Antibody Fv variants against the RNA-binding protein KhpA

The starting design was an antibody Fv that the model could not place with confidence on its target, the RNA-binding protein KhpA from Leifsonia xyli subsp. xyli. Nothing here was measured: structures and binding effects alike were computed predictions.

Target sequence: MLAPALTHVVKGIVDHPDDVRVVAKSSPRGEVLEVRVNPEDLGRVIGRSGRTAKALRTLVTALADGRRVRVDVVDD

Starting design: VH: QVQLVQSGAEVKKPGASVKVSCKASGYDSDDYFMHWVRQAPGQGLEWMGRIYPYSGRTKYAPRLQDRVTMTRDTSTSTVYMELSSLRSEDTAVYYCARFDFSDDIYWGQGTTVTVSS VL: DVVMTQSPLSLPVTLGQPASISCKSSQSLQAKSGKLLLNWFQQRPGQSPRRLIYEGSKRDSGVPDRFSGSGSGTDFTLKISRVEAEDVGVYYCMQTKTLPFTFGQGTRLEIK

Structure prediction before any mutation:
């Protein structure tokens, strides 16, 4: 279960874990996990030079077991 | 070493549009917010909006949202800000800036846009 | 929009003396985490802005320790303990709690 796993990891990164929402969506390019966090936590999720977001995507790719899954940090 | 290099100065007539580019170098991720801030002559700073280059998603200042469009080209690490229906009040220096929350701040050198009849 | 009001707007200071700039926001800038989402920028003549202070009181990398920020809620202060010639420029506060992000009007610091 990718969305619950990603939710758990993101809750460990942010200052407002109760505001974390991860929604799996289908797109023409495959599955997308949309990550929403408190606006004050966007920097925590992206990280310095994008390193945290890149690590989250690497983790999801490893857990996807060959499925094409993307991680999008949504700032709406 | 992150650098933000903007396109050159522009002179425009009222009613025209301008498109300013901001090329990022020394950095190979699309995971940051690129902001645009402008400054009219002798005036303060005004935040115009931001783009998340990874997704292309934008947020605009409400006062400008009818006239501003921000886009990106990930293959060239370049973001664009286009302002339409130009008025003399849009005469300003336009800056791109990377606001990395607590850690990194980078500014472009600024692009002067002059709107005159 | 959150309105940011700076005072004074013009600040002539004798070299070597302290300077103090006030910034007041129309809404609290304190996040639920307790962080203050208030930044101070310096803009030297002819240059792009440079961040001095983030989170109300934290100095950015390379910023001299003569610069300090303080405040809480809606009232914030930037202090320069001993003004140097290189400190000439315009200082802006900026809130990053609520979109649209907004700046104060700026305080022009000049050497008397």
């Amino acid at each position: 279960m990718l969305a619950p796993a990603l939710t758990h990891v993101v809750k460990g990164i942010v200052d407002h874990p109760d505001d974390v929402r991860v929604v799996a969506k289908s797109s023409p390019r495959g599955e997308v996990l949309e990550v929403r966090v408190n606006p004050e936590d966007l920097g925590r999720v992206i990280g310095r030079s994008g390193r945290t977001a890149k690590a989250l995507r690497t983790l999801v790719t490893a857990l996807a077991d060959g499925r094409r899954v993307r991680v999008d940090v949504v700032d709406d | 070493q992150v650098q933000l290099v903007q396109s050159g100065a522009e002179v425009k007539k009222p009613g025209a549009s301008v498109k300013v580019s901001c090329k990022a170098s020394g950095y190979d991720s699309d995971d940051y917010f690129m902001h645009w801030v402008r400054q009219a002559p002798g005036q303060g700073l005004e935040w115009m909006g931001r783009i998340y280059p990874y997704s292309g998603r934008t947020k605009y200042a409400p006062r400008l949202q009818d006239r501003v469009t921000m886009t990106r080209d990930t293959s060239t690490s370049t973001v664009y800000m286009e302002l339409s229906s130009l008025r003399s009040e849009d005469t300003a220096v336009y800056y791109c800036a990377r606001f990395d929350f607590s850690d990194d701040i980078y500014w472009g050198q600024g692009t002067t846009v002059t709107v005159s009849s | 929009d959150v309105v940011m009001t700076q005072s004074p707007l013009s600040l002539p200071v004798t070299l070597g003396q302290p300077a103090s700039i006030s910034c007041k926001s129309s809404q609290s800038l304190q996040a639920k985490s307790g962080k203050l989402l208030l930044n101070w920028f310096q803009q030297r003549p002819g240059q792009s802005p440079r961040r001095l202070i983030y989170e109300g009181s934290k100095r950015d990398s390379g910023v001299p320790d003569r610069f300090s920020g303080s405040g809480s809620g809606t009232d914030f202060t930037l202090k320069i303990s001993r003004v140097e010639a290189e400190d000439v420029g315009v200082y802006y506060c900026m809130q990053t709690k609520t979109l649209p992000f907004t700046f104060g009007q700026g305080t022009r610091l000049e050497i008397k």

Binder residues carry the prefix H: for the heavy chain or L: for the light chain, and residues without a prefix belong to the target. Numbering is sequential along each chain and follows no antibody scheme. Each round modified the best design so far, called the incumbent, and was compared with it.

1. H:F99L/L:K32R weakened predicted binding. The pair removed an aromatic ring from CDR-H3 and exchanged one positive side chain for another in CDR-L1. Neither design had a reliable pose, so contacts could not explain the loss, and the start remained the incumbent.

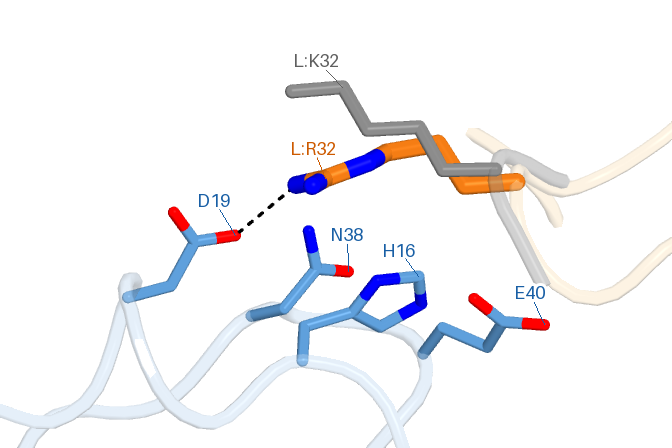
L:K32R is shown near target H16, D19, N38 and E40, with the old side chain gray, the new one orange and target residues blue. In every panel, a dashed line is a polar contact in that particular model; the text follows the consensus of the predictions, so the two can differ.

2. H:D100Q was predicted to be harmful. A short acid in CDR-H3 became a longer, neutral amide. Aspartate was the preferred residue in this background, but with the placement still uncertain, the reason was unclear.

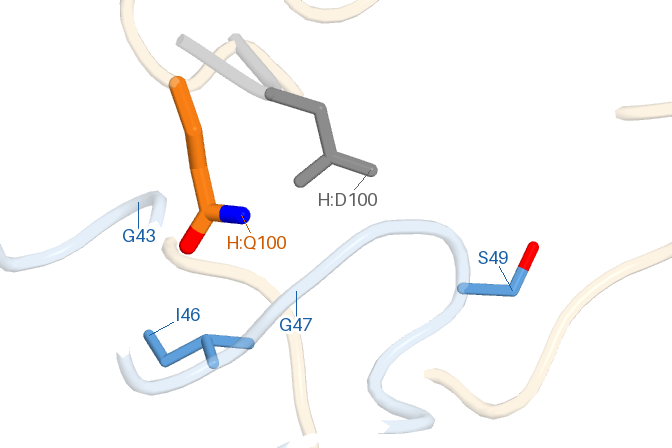
H:D100Q is shown with target G43, I46, G47 and S49.

3. H:S29F/L:S33D made the Fv less likely to bind, by the model. Two small serines gave way to a bulky ring in CDR-H1 and an acid in CDR-L1. No dependable pose emerged, and the two effects could not be separated.

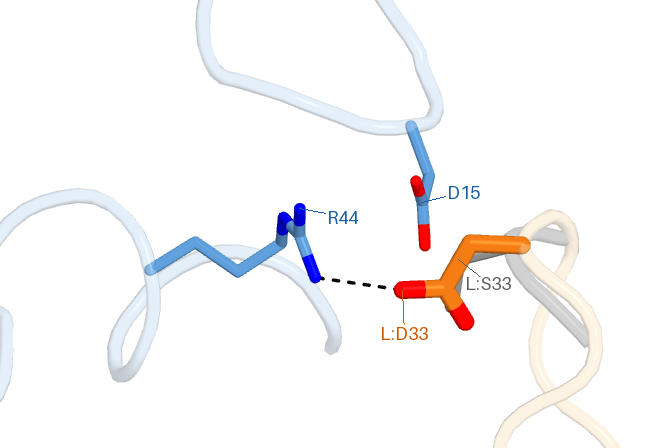
L:S33D is shown near target D15 and R44, with the old binder laid onto the new pose.

4. With H:S29T/H:R57Y, predicted binding was weaker. Threonine added a methyl group in CDR-H1, while tyrosine removed a positive charge from CDR-H2. The interface stayed unresolved, and the pair was dropped.

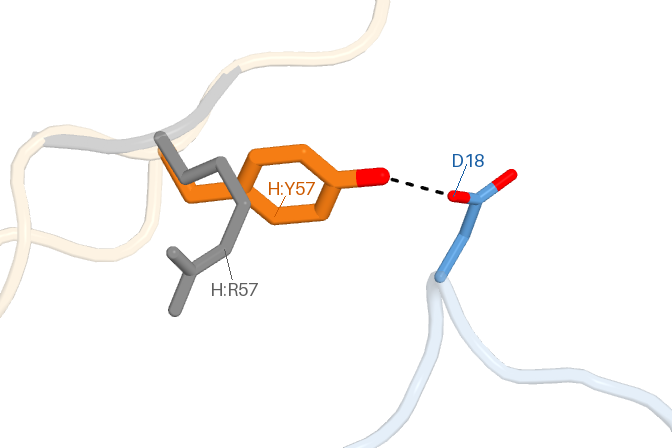
H:R57Y is shown near target D18, with the old binder superimposed on the new pose.

5. H:F33K/H:D104W/L:A31H was harmful in the prediction. It put a charge in place of a CDR-H1 ring, a large ring in place of a CDR-H3 acid, and a bigger side chain in CDR-L1. There were no trustworthy contacts to show which mattered.

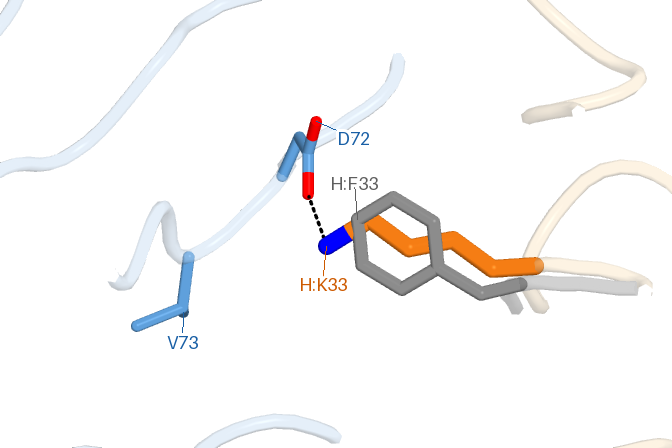
H:F33K is shown near target D72 and V73, with the old binder overlaid on the new pose.

6. H:R57L/H:F101T/H:D104Y lowered the modelled likelihood of binding. CDR-H2 lost the same arginine as in round 4, while CDR-H3 lost one ring and gained another at the cost of an acid. The pose remained uncertain, and no single substitution could be blamed.

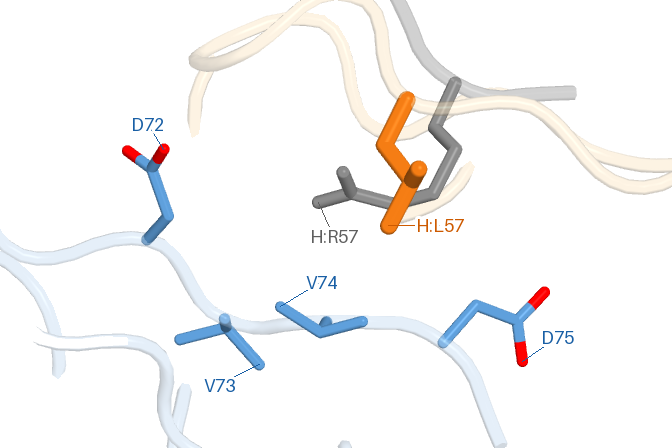
H:R57L is shown with target D72, V73, V74 and D75.

7. H:Y54R/L:A31N/L:L37I gave weaker predicted binding. It added a positive charge to CDR-H2 and, in CDR-L1, introduced an amide and reshaped a hydrophobic side chain. The model offered no settled interface to interpret.

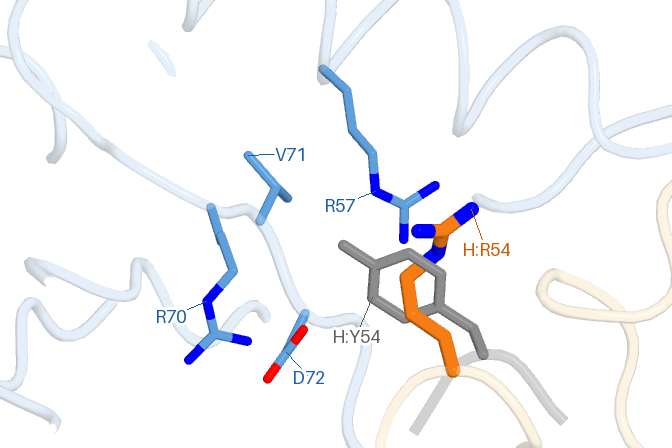
H:Y54R is shown with target R57, R70, V71 and D72.

8. H:Y54Q was also predicted to be harmful. This isolated one position from the previous round and showed that glutamine served less well than tyrosine in the starting background. Without reliable contacts, the cause stayed open.

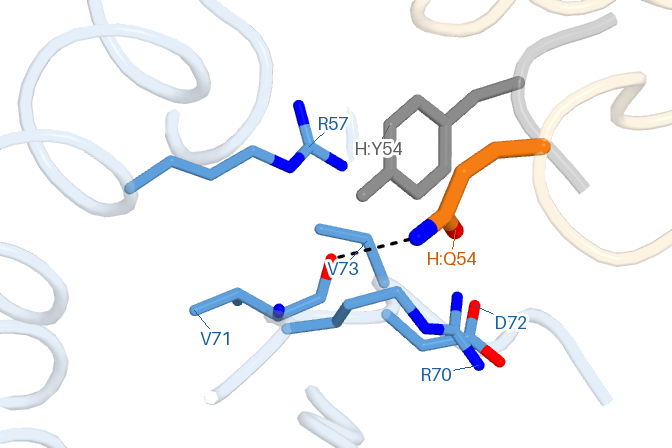
H:Y54Q is shown near target R57 and the stretch from R70 to V73.

9. H:R50V/H:D100T/L:S33K left the design less likely to bind, by the model. Two charges were removed from the heavy chain and one was added to the light chain. The Fv still had no clear placement, and the start stayed the incumbent.

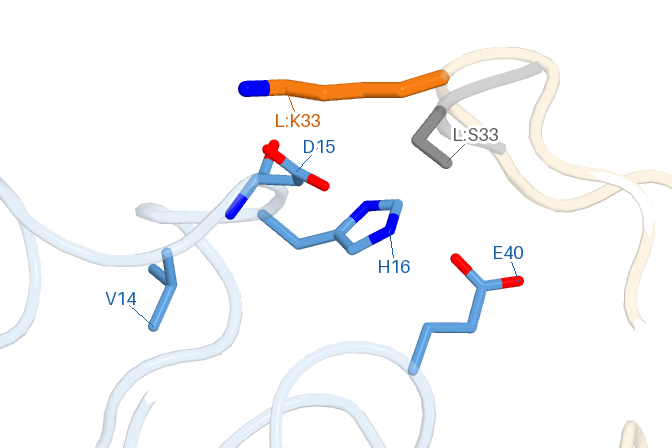
L:S33K is shown with target V14, D15, H16 and E40.

10. H:Y27M/L:K35V strengthened predicted binding and became the incumbent. The model now placed the Fv with enough confidence to read contacts. Yet H:M27 in CDR-H1 made no consistent contact with the target, and L:V35 in CDR-L1 only grazed R44. Direct contacts did not explain the gain. A change in loop shape, or the removal of a positive charge near R44, may have contributed.

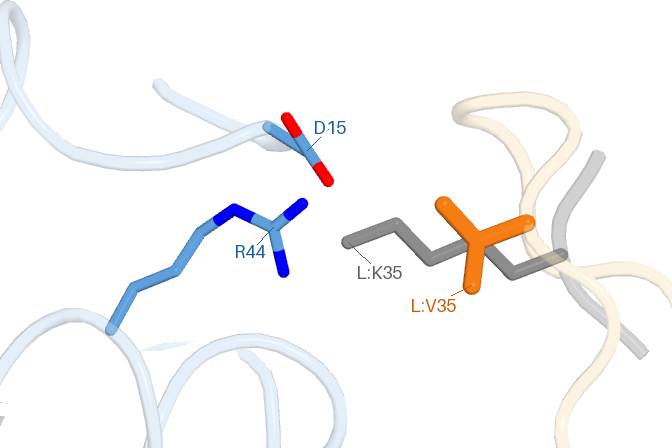
L:K35V is shown with target D15 and R44.

11. L:L37M was predicted to be harmless, with no clear benefit. Leucine and methionine both rested against E40, suggesting that either hydrophobic side chain could fill this CDR-L1 position. Elsewhere, H:D28 came to lie against S49, H:S29 gained a hydrogen bond to the S49 backbone, and H:R57 met D75. These additions brought no evident advantage, and the substitution was not kept.

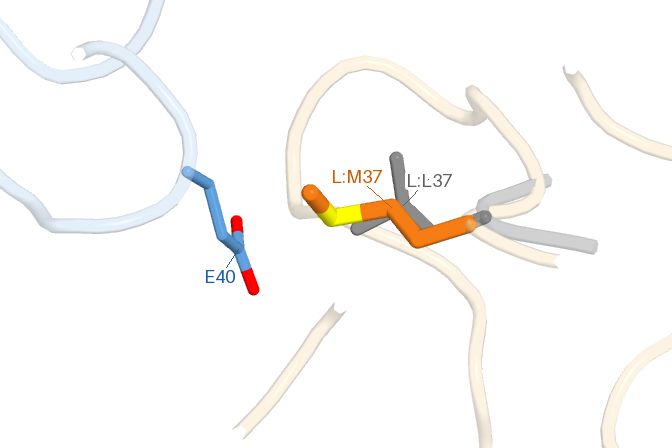
L:L37M is shown beside target E40.

12. H:F33Y/H:Y54N/L:K32T was predicted to be helpful, and all three substitutions were carried forward. In CDR-H1, H:F33 had lain against L42 and D75. Tyrosine lay against I46 and D75 and hydrogen-bonded to D75, as its added hydroxyl allows. In CDR-H2, H:N54 kept the hydrogen bond to target R57 but gave up the tyrosine's packing there and its bond to the V71 backbone. In CDR-L1, L:K32 had simply leaned on H16, whereas threonine hydrogen-bonded to H16 and E40 and also bonded to E40 through its backbone. Meanwhile, H:F101 gained contact with G43, and H:K59 lost contact with D76. The new bonds to target acids plausibly drove the gain, though no substitution was tested alone.

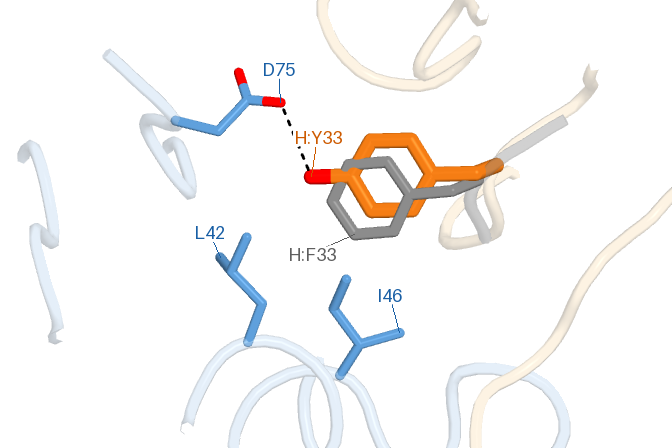
H:F33Y is shown with target L42, I46 and D75.

13. H:S102D made binding more likely, by the model, and joined the incumbent. Both serine and aspartate hydrogen-bonded to R48 through the CDR-H3 backbone, so the contacts did not account for the difference. A negative charge near that arginine may have added attraction, although no salt bridge appeared.

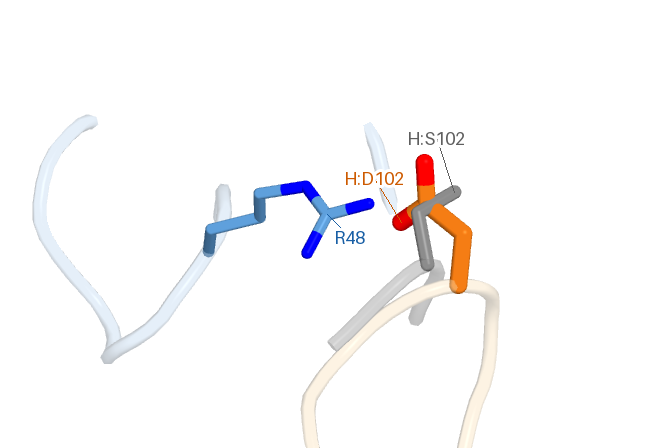
H:S102D is shown beside target R48.

14. L:V35K left predicted binding about the same, and the incumbent kept its valine. Neither side chain held a lasting contact with the target. Since the original lysine could return at no clear cost, the gain in round 10 may have owed more to H:Y27M, although the background had changed in between.

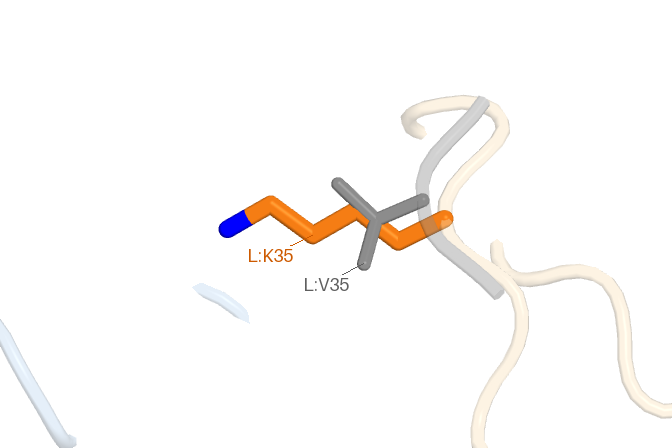
L:V35K is shown with no target residue close enough to be drawn.

15. H:D31F/H:R57W/H:D104Y made predicted binding far weaker and was discarded. In the incumbent, H:D31 had touched A53 and formed a salt bridge with target R57. H:R57 had paired with E34 and D72 while lying against V74, and H:D104 had just brushed R48. With all three charges replaced by aromatic rings, the model no longer settled on a pose. Lost salt bridges were a likely cause, though added bulk could also have mattered.

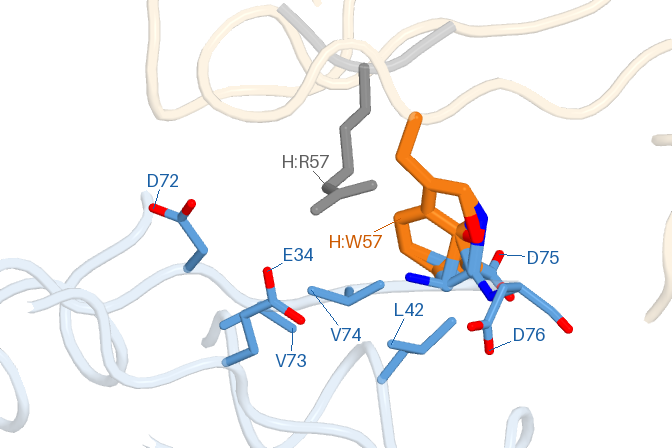
H:R57W is shown with target E34, L42 and the stretch from D72 to D76.

16. H:M27Y/H:S55N was predicted to be very harmful, and the incumbent stood. H:M27 had made no persistent target contact, and H:S55 in CDR-H2 had only skimmed D72, yet the variant had no reliable pose. Those contacts explained little. Together with rounds 10 and 14, the result hinted that H:M27 supported the interface indirectly, but crowding by asparagine near D72 could not be excluded.

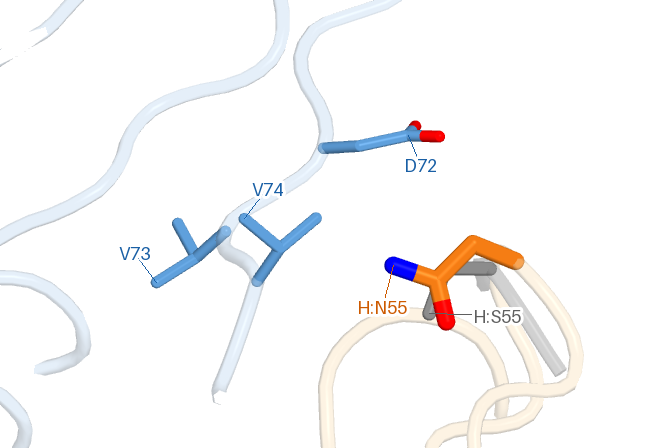
H:S55N is shown near target D72, V73 and V74, with the old binder laid onto the new pose.

The best design of the series came from round 13 and carried H:Y27M/H:F33Y/H:Y54N/H:S102D/L:K32T/L:K35V. Its predicted binding was far stronger than that of the start, and its interface was modelled with moderate confidence.

Final design: VH: QVQLVQSGAEVKKPGASVKVSCKASGMDSDDYYMHWVRQAPGQGLEWMGRIYPNSGRTKYAPRLQDRVTMTRDTSTSTVYMELSSLRSEDTAVYYCARFDFDDDIYWGQGTTVTVSS VL: DVVMTQSPLSLPVTLGQPASISCKSSQSLQATSGVLLLNWFQQRPGQSPRRLIYEGSKRDSGVPDRFSGSGSGTDFTLKISRVEAEDVGVYYCMQTKTLPFTFGQGTRLEIK

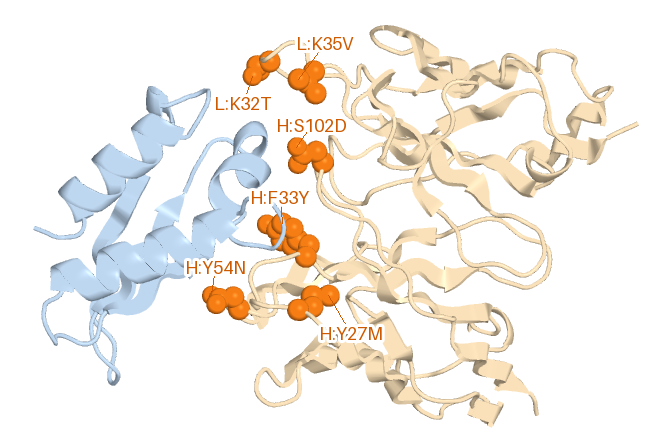
The whole final complex is shown with the target pale blue, the binder pale orange and the side chains that differ from the start as orange spheres.

Against this target, the predictions favored matched charges around a small hydrophobic patch. Aromatic rings covered that patch, with H:F101 on L42, G43 and I46, and H:Y52 on I46. The target's acids were met by positive charges and hydrogen-bond donors: H:R57 paired with E34 and D72, H:R50 paired with D75, and H:Y33 bonded to D75. In the final model, H:K59 again lay against D76.

The target's basic stretch suited small polar and acidic side chains. H:D31 and H:N54 engaged target R57, H:D102 and H:D103 contacted R48, and H:S29 and H:D103 bonded to the S49 backbone. On the light chain, the compact run of L:A31, L:T32 and L:S33 held E40, partly through backbone hydrogen bonds. Most of these roles were read from the modelled structure and were not tested singly.

The predictions also favored keeping H:M27 and H:S55 together, and they tolerated lysine in place of L:V35 and methionine in place of L:L37. They disfavored glutamine in place of H:Y54 or H:D100 in the starting background, along with every combination that removed H:R57, most sharply the one that traded several interface charges for bulky aromatic rings.